The binder covered a patch on a RidA family protein made of a short helix near the N-terminus and the loops beside it, where exposed hydrophobic side chains lay close to charged ones.

Target sequence: MKNRIFAGVPSEEMAGYAKAVIVGTTVYVSGTTGRDPDTGNFPDNAAQQARNALASIDKALRQAGGSLANAVVSRVYVVDQACAADVTAVLGEVFRDIRPTSTMLICEIPAPGAKVEIEITASLEC

Starting minibinder, 91 residues: SAEEVKRLKIFVKEAMEMTRAYFDMAERILGGREDPNVERTRRKLEKLEREAQRLIENPESTEEELREALARAIALFREVQALIRELRRQQ

Predicted complex (target, then binder):
């Protein structure tokens, strides 16, 4: 039976997804936006949104027995070039010693106010 | 508890935002044409949006009221999904 982690947010039921799925030692974390956990609002600053998203992902990974240190694949979606620059700085800081593979694309993100969305795959063996 | 009420208010807000986004998608598919089902769904959405906002703004809102509003938002989301499928079938 596959292990699933839920953040408990309504979109999980509405869109039929889990926050993370554990398959053996691999943890697949859903694309995560950067809402402030205390207000539910998106900060105006894309770098802050990226930090919020990574904190949320790290929380899910810790529930799976890992952390961001276990990240092996990173996919990052940003809404424009200015956001890409701001988010890249955060990724460079956070992942300096972790070095997951990385993809960054400029694209629309469905949630109004979202400037970044981050998808992480992790391996508990690392 | 006060923490659960705060959490439920955020969830109601998020569910309503997603439902509105999908309804706006239905209106784009409709393209300015008239459709009684779309009009009925719009009225339901607007009514629920007003009620949800009132509950979110009211410091005395209960967990029960907020859980009910959340359930209604999710149910309306399912109605909007069905509406989108029907509108696409008509094209």
């Amino acid at each position: 039976m596959k292990n699933r982690i839920f953040a408990g947010v309504p979109s999980e039921e509405m869109a039929g997804y889990a926050k993370a799925v554990i398959v053996g030692t691999t943890v697949y974390v859903s694309g995560t936006t950067g809402r402030d956990p205390d207000t539910g609002n998106f900060p105006d600053n894309a770098a802050q949104q990226a930090r919020n998203a990574l904190a949320s992902i790290d929380k899910a990974l810790r529930q799976a027995g890992g952390s961001l240190a276990n990240a092996v694949v990173s996919r990052v979606y940003v809404v424009d070039q200015a956001c890409a620059a701001d988010v890249t700085a955060v990724l460079g800081e956070v992942f300096r010693d972790i070095r997951p593979t990385s993809t960054m694309l400029i694209c629309e993100i469905p949630a109004p106010g979202a400037k970044v969305e981050i998808e992480i795959t992790a391996s508990l063996e690392c | 508890s006060a923490e659960e009420v705060k959490r439920l208010k955020i969830f109601v807000k998020e569910a309503m935002e997603m439902t509105r986004a999908y309804f706006d998608m239905a209106e784009r598919i409709l393209g300015g044409r008239e459709d009684p089902n779309v009009e009925r769904t719009r009225r339901k959405l607007e009514k629920l949006e007003r009620e949800a906002q009132r509950l979110i703004e009211n410091p005395e809102s209960t967990e029960e009221e907020l859980r009910e509003a959340l359930a209604r938002a999710i149910a309306l989301f399912r109605e909007v999904q069905a509406l989108i499928r029907e509108l696409r079938r008509q094209q």

All structures and outcomes here came from computation, and none was checked by experiment.

At the start, binder helices 1 and 3 enclosed target Pro10 and Met14. Helix 1 also ran along the target loop from Arg35 to Asn41, with binder Glu14 and Glu17 both forming salt bridges to that arginine. Each mutant was built on the best binder so far, the incumbent, and compared with it.

The predicted effect of p.Lys13Arg + p.Glu14Lys on affinity was severely detrimental. The binder could no longer be placed reliably on the target. Reversing the charge at helix 1 position 14 plausibly turned attraction to target Arg35 into repulsion, though the lysine that hydrogen-bonded to target Asn41 had changed too.

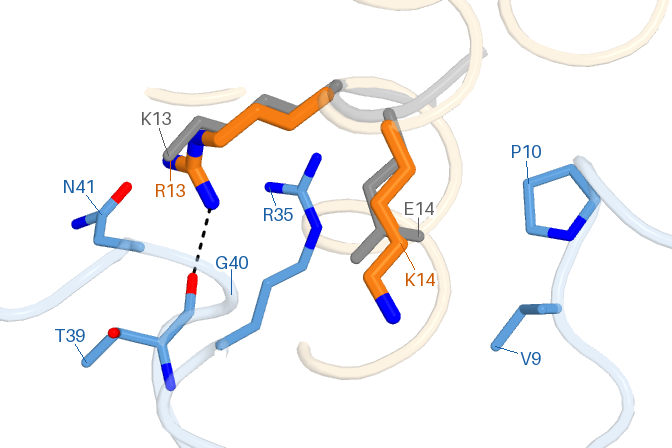
Binder p.Lys13Arg + p.Glu14Lys near target Arg35 and Asn41, with old side chains gray, new ones orange and target residues blue. The close-ups each come from a single predicted structure, whose polar contacts are dashed; the text follows the consensus of the predictions, so the two can differ.

Should the binder carry p.Lys6Ile + p.Glu14Ile + p.Ala15Glu + p.Phe77Ala, its affinity was expected to fall sharply. No trustworthy complex emerged. The mutations removed an acid facing target Arg35 and a helix 3 ring covering target Met14, and put a charge beside the nonpolar target Pro10 and Met14; any of these could have hurt.

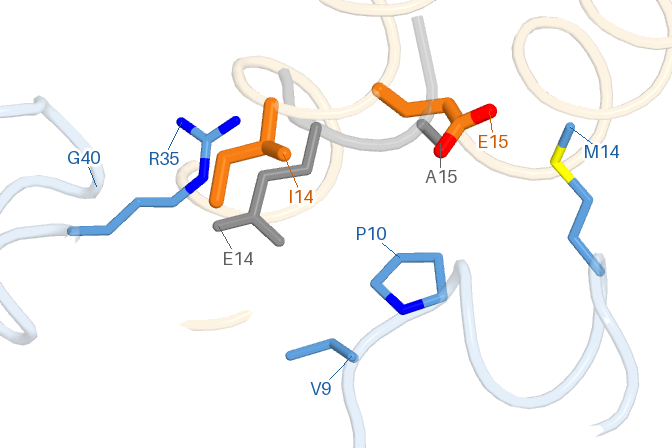
Binder p.Glu14Ile + p.Ala15Glu beside target Pro10, Met14 and Arg35.

For p.Arg7Ala + p.Glu14Gln + p.Met18Lys + p.Arg78Asp, modelled binding deteriorated. Binder Gln14 still lay against target Arg35 but could not form the salt bridge, while binder Lys18 lost target Ser11 and brought a charge near target Met14. Marginal contacts from binder positions 7 and 78 also disappeared.

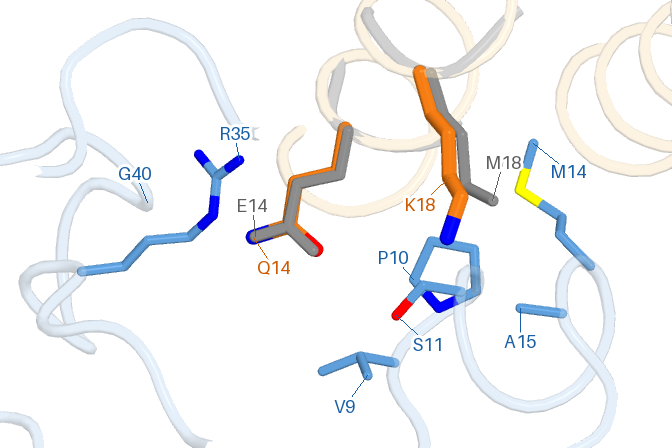
Binder p.Glu14Gln + p.Met18Lys with target Ser11, Met14 and Arg35.

The computed effect of p.Lys13Phe + p.Leu70Met on affinity was detrimental. Binder Phe13 gave up the hydrogen bond to target Asn41 and only grazed target Arg35. On helix 3, Met70 rested on target Pro10 as leucine had, so the lost polar contact seemed the likelier cause.

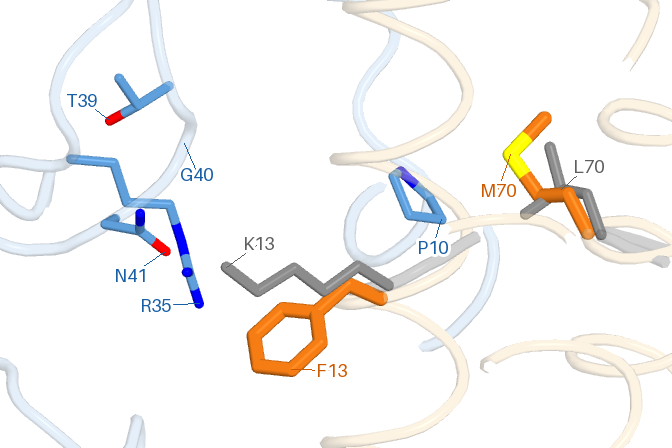
Binder p.Lys13Phe + p.Leu70Met near target Pro10, Arg35 and Asn41.

With p.Ile10Met + p.Glu17Gly + p.Leu70Tyr + p.Arg78Gln, the binder's affinity was predicted to fall steeply. Binder Met10 traded target Thr39 for Pro37, and both salt bridges to target Arg35 vanished, including that from the unchanged binder Glu14. Besides removing an acid, glycine may have loosened helix 1.

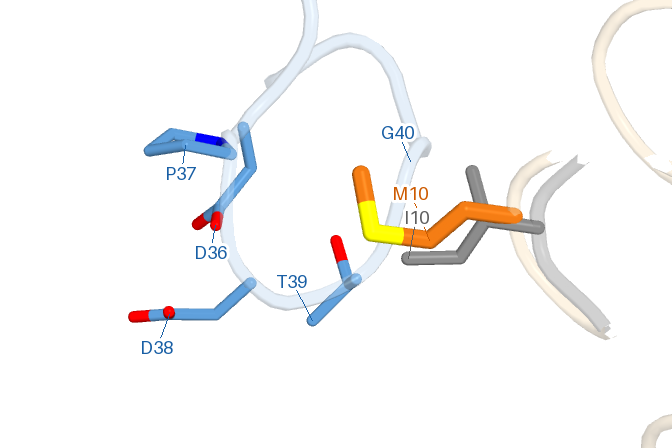
Binder p.Ile10Met against target Pro37, Thr39 and Gly40.

For p.Phe11Asp + p.Glu17Asp, predicted binding improved, and this mutant became the incumbent. Binder Asp17 kept the salt bridge to target Arg35 and also met target Pro112. Binder Asp11 touched only target Pro10, where the ring had covered Gly8 through Pro10. Binder Lys6 gained a salt bridge to target Asp38, while binder Glu14 lost its own to target Arg35 and reached target Val9. The smaller side chains may have let helix 1 settle better, but their contributions could not be separated.

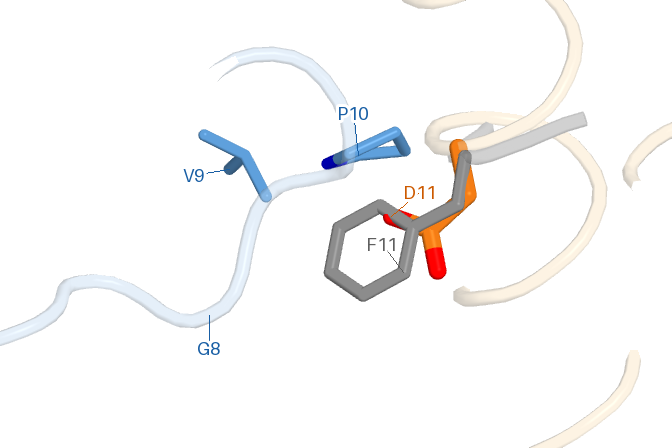
Binder p.Phe11Asp beside target Gly8, Val9 and Pro10.

The expected effect of p.Arg7Lys + p.Glu14Gln + p.Phe77Ile + p.Gln81Ser on affinity was strongly detrimental. In the incumbent, binder Glu14 hydrogen-bonded to both the backbone and side chain of target Ser11; glutamine kept only the latter. A carboxylate probably suited this first turn of the target helix, where backbone amides are typically exposed. Binder Lys7 bonded to the backbone of target Gly8, but binder Arg28 lost its salt bridge to target Glu108.

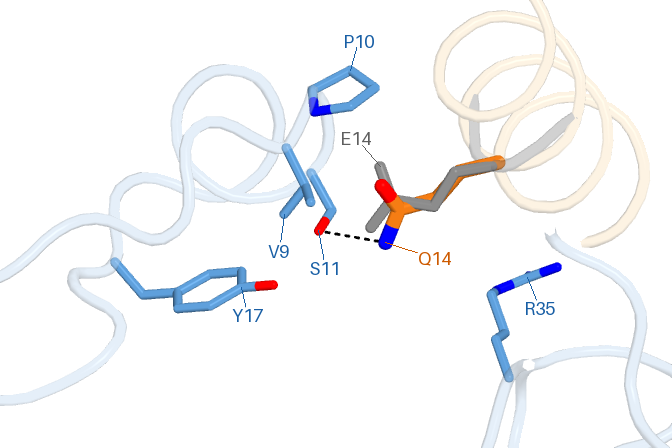
Binder p.Glu14Gln near target Val9, Ser11 and Arg35.

Should the binder carry p.Asp17Ile + p.Met18Gln, its affinity was predicted to drop greatly. Isoleucine stayed against target Pro112 but offered target Arg35 no charge. Where methionine had spanned target Ser11, Met14 and Ala15, the more polar glutamine touched only Met14, and binder Glu14 lost its backbone hydrogen bond as well.

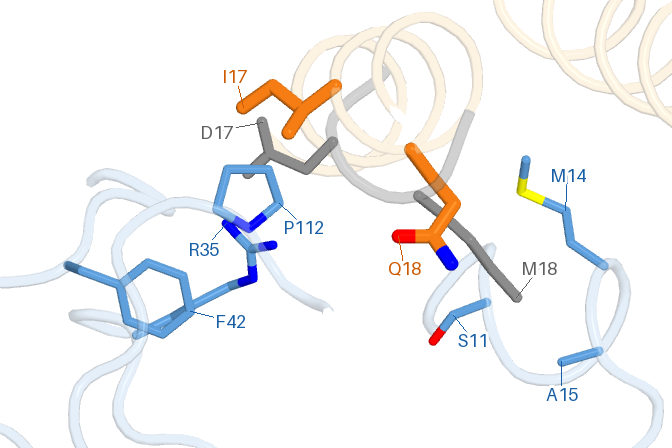
Binder p.Asp17Ile + p.Met18Gln with target Met14, Arg35 and Pro112.

For p.Ile10Pro + p.Glu14Thr, computed binding deteriorated badly. Threonine made neither hydrogen bond to target Ser11. Proline probably distorted helix 1, which would explain why binder Lys6 let go of target Asp38 and binder Lys13 lost its bond to the backbone of target Thr39.

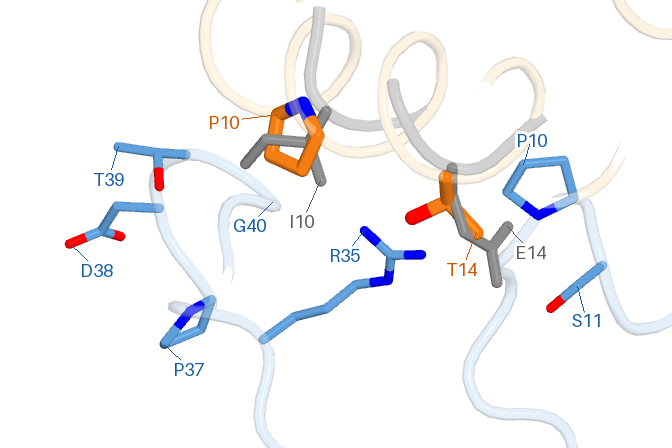
Binder p.Ile10Pro + p.Glu14Thr near target Ser11, Asp38 and Thr39.

The modelled effect of p.Lys6Ser + p.Ala15Asn + p.Asp17His + p.Arg78Gly on affinity was heavily detrimental. The binder's position became too uncertain to read new contacts. It had given up its salt-bridge partners for target Asp38 and Arg35, along with a helix 3 arginine bonded to the backbone of target Met14.

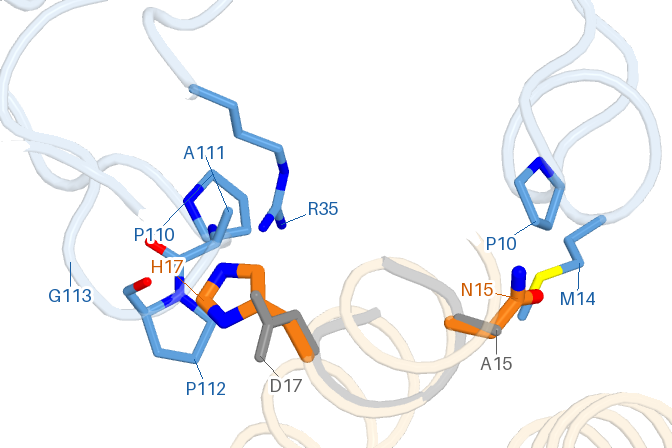
Binder p.Ala15Asn + p.Asp17His, laid onto the earlier design's pose, near target Met14, Arg35 and Pro112.

With p.Ile10Leu + p.Glu14Asp + p.Met18Leu + p.Ile74Lys, the binder's affinity was expected to rise, and all four mutations passed into the new incumbent. Binder Asp14 no longer reached target Arg35 but kept both hydrogen bonds to target Ser11, and binder Leu18 covered the same residues as methionine. Binder Leu10 stayed on target Thr39, and binder Lys74 on target Met14. Making similar contacts with less flexible side chains at positions 14 and 18 may have helped, though the contacts alone did not explain the gain.

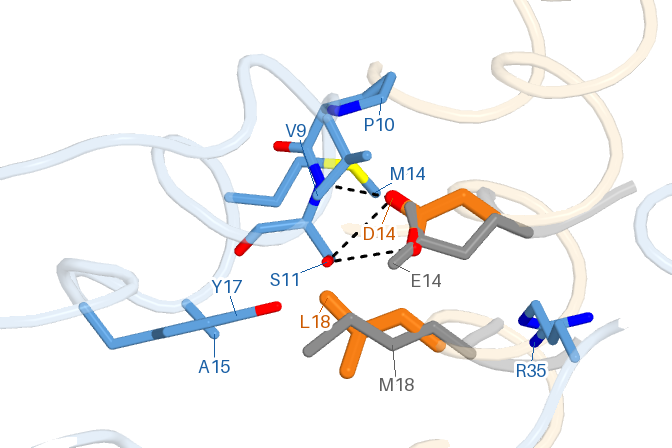
Binder p.Glu14Asp + p.Met18Leu against target Ser11, Met14 and Ala15.

For p.Lys6Gln + p.Leu70Pro + p.Ala73Leu + p.Gln81Pro, predicted binding weakened. Binder Gln6 replaced the salt bridge to target Asp38 with a backbone hydrogen bond. That loss, or strain from two prolines in helix 3, may have outweighed a new salt bridge between binder Lys74 and target Glu13.

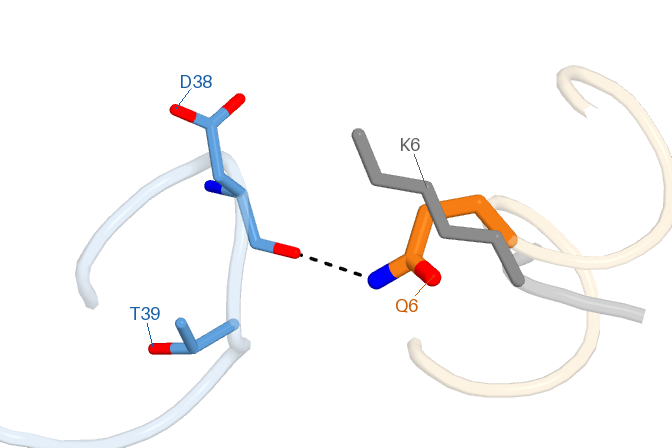
Binder p.Lys6Gln beside target Asp38 and Thr39.

The predicted effect of p.Leu10Phe + p.Lys13Asn + p.Arg28Lys + p.Phe77Tyr on affinity was unfavorable. Binder Phe10 spread widely over the target loops, and binder Asn13 and Tyr77 added hydrogen bonds to the target backbone. However, binder Lys28 did not hold target Glu108, and binder Lys74 left target Met14. Extra contacts were evidently no guarantee of a better design.

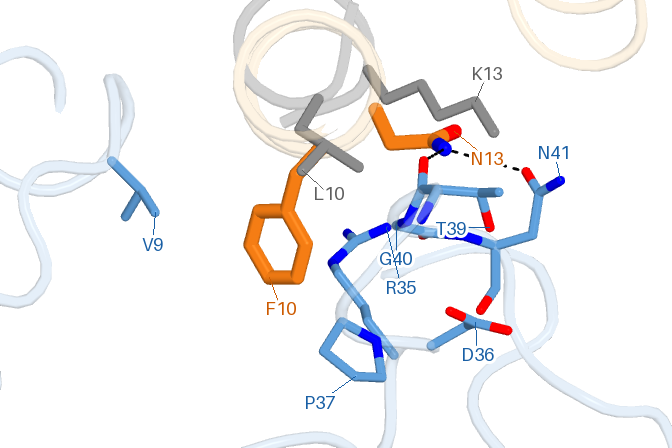
Binder p.Leu10Phe + p.Lys13Asn with target Arg35, Thr39, Gly40 and Asn41.

Should the binder carry p.Lys6Arg + p.Leu10Lys + p.Leu18Val + p.Lys74Glu, its affinity was expected to fall. Despite keeping the positive charge, binder Arg6 lost target Asp38, and the shorter binder Val18 no longer reached target Ala15. A hydrogen bond from binder Lys10 to the backbone of target Pro37 apparently did not compensate.

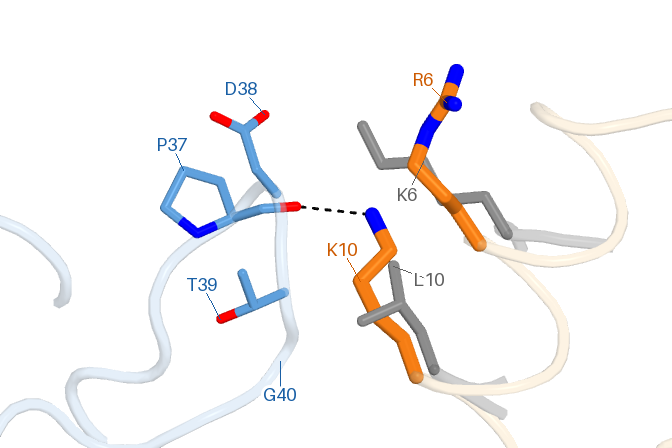
Binder p.Lys6Arg + p.Leu10Lys along target Pro37 to Gly40.

For p.Asp11Phe + p.Asp14His + p.Leu18Val + p.Arg28Asn, modelled binding deteriorated sharply. The restored phenylalanine again covered target Gly8 through Pro10. Histidine bonded to the side chains of target Ser11 and Arg35 but missed the serine's backbone, while valine lost target Ala15 and asparagine lost target Glu108, leaving several possible causes.

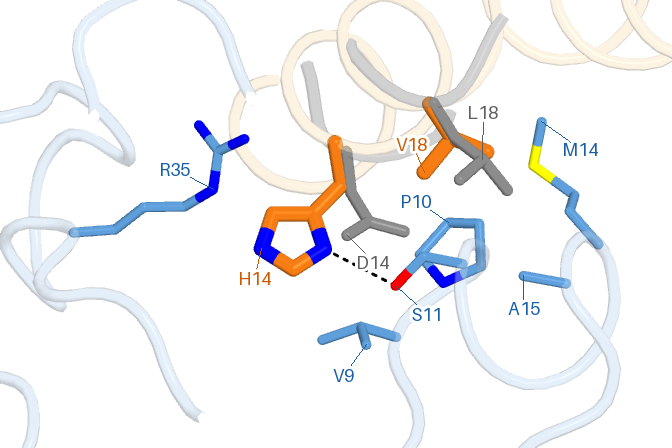
Binder p.Asp14His + p.Leu18Val near target Ser11, Ala15 and Arg35.

The computed effect of p.Asp14Ala + p.Leu18Phe on affinity was strongly detrimental. Alanine forfeited both hydrogen bonds to target Ser11, whereas phenylalanine touched the same residues as leucine. The missing carboxylate was the simpler explanation, although the ring's bulk could have contributed, and binder Asp17 also slipped off target Pro112.

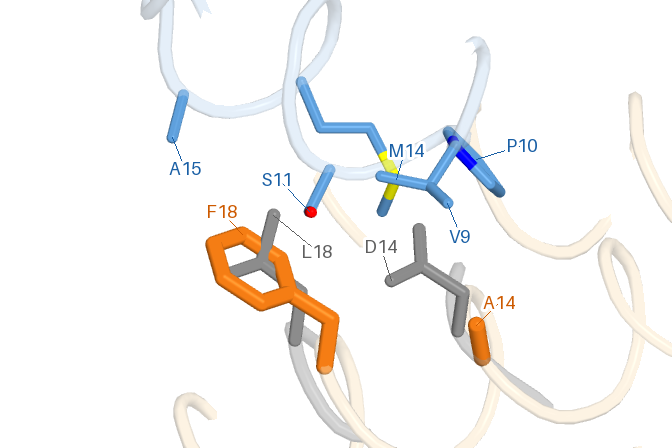
Binder p.Asp14Ala + p.Leu18Phe against target Pro10, Ser11 and Met14.

With p.Leu10Ile + p.Asp14Glu + p.Leu18Met + p.Met25Phe, the binder's affinity was predicted to decline. The three reversions recovered their earlier contacts, and binder position 25 made no lasting contact before or after. Since binder Lys74 remained, this suggested that Leu10, Asp14 and Leu18 helped the binder as a group, although an indirect cost of the phenylalanine was possible.

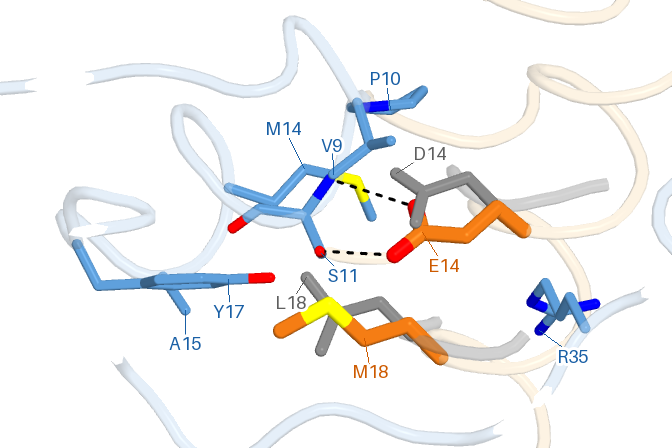
Binder p.Asp14Glu + p.Leu18Met with target Ser11, Met14 and Arg35.

For p.Leu10Met + p.Gln81Val, computed binding worsened. Methionine added target Gly40 to the contact with Thr39, valine on helix 3 lost a glancing touch on target Met14, and binder Leu18 drew away from target Ala15. These small shifts offered no clear explanation.

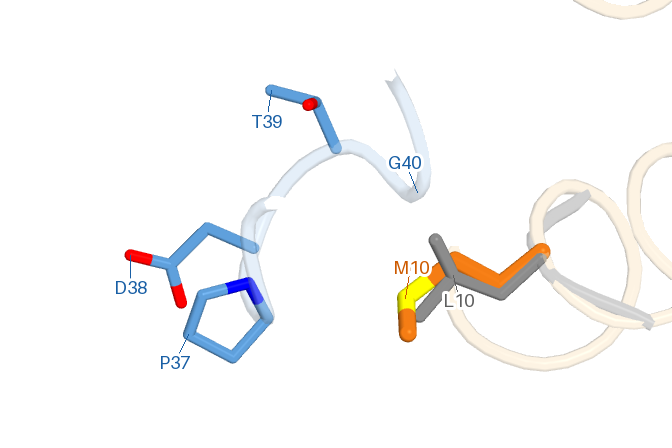
Binder p.Leu10Met beside target Thr39 and Gly40.

The expected effect of p.Lys13Ala + p.Asp17Tyr + p.Arg20His + p.Ala21Leu on affinity was severely detrimental. Alanine abandoned target Thr39 through Asn41, and tyrosine lay on target Ala111 and Pro112 without pairing with Arg35. Leucine kept target Pro110, but histidine lost target Pro112 and binder Arg28 lost target Glu108, so much of the polar anchoring along helix 1 was gone.

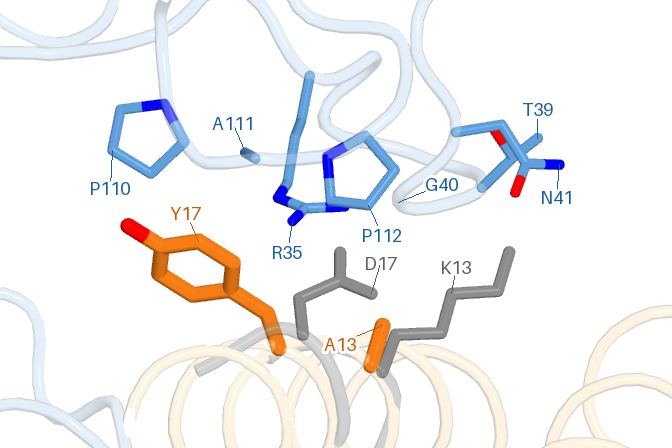
Binder p.Lys13Ala + p.Asp17Tyr near target Arg35, Asn41 and Pro112.

The best design overall carried p.Ile10Leu + p.Phe11Asp + p.Glu14Asp + p.Glu17Asp + p.Met18Leu + p.Ile74Lys. It was predicted to bind far better than the starting design, through a confidently modelled interface.

Final sequence: SAEEVKRLKLDVKDAMDLTRAYFDMAERILGGREDPNVERTRRKLEKLEREAQRLIENPESTEEELREALARAKALFREVQALIRELRRQQ

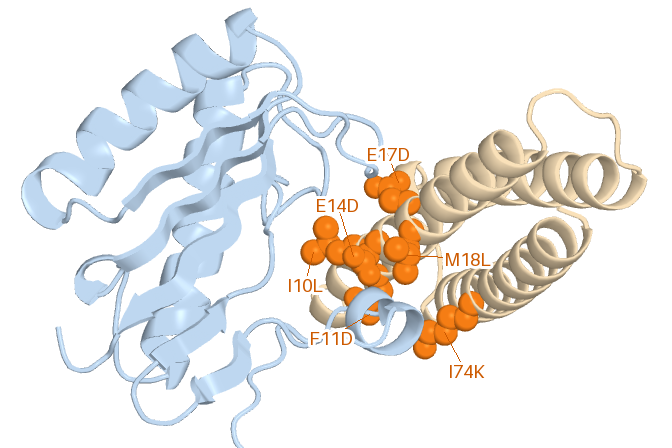
The whole final complex, with the target pale blue, the binder pale orange and side chains that differ from the start as orange spheres.

Against this target, the predictions favored a helix 1 with precisely placed charges: binder Asp14 bonding to the backbone and side chain of target Ser11, binder Asp17 pairing with target Arg35, and binder Lys13 holding target Thr39 through Asn41. Binder Lys6 and Arg28 flanked these with salt bridges to target Asp38 and Glu108. For packing, they favored a medium aliphatic side chain at binder position 18, with leucine spanning target Ser11, Met14 and Ala15, and another at position 10 against target Thr39. Binder Ala15, Lys74 and Phe77 surrounded target Met14, binder Asp11 and Leu70 met target Pro10, and binder Arg20 and Ala21 rested on target Pro112 and Pro110.

Because every mutant combined changes, these preferences remained inferences. The predictions disfavored losing the acid at binder position 14 or 17, replacing binder Lys6, Lys13 or Arg28 even with a like charge, putting a polar, shorter or aromatic residue at position 18, and introducing proline or glycine into the helices. On the whole, they favored compact side chains that preserved the polar anchors over larger ones that merely touched more of the target.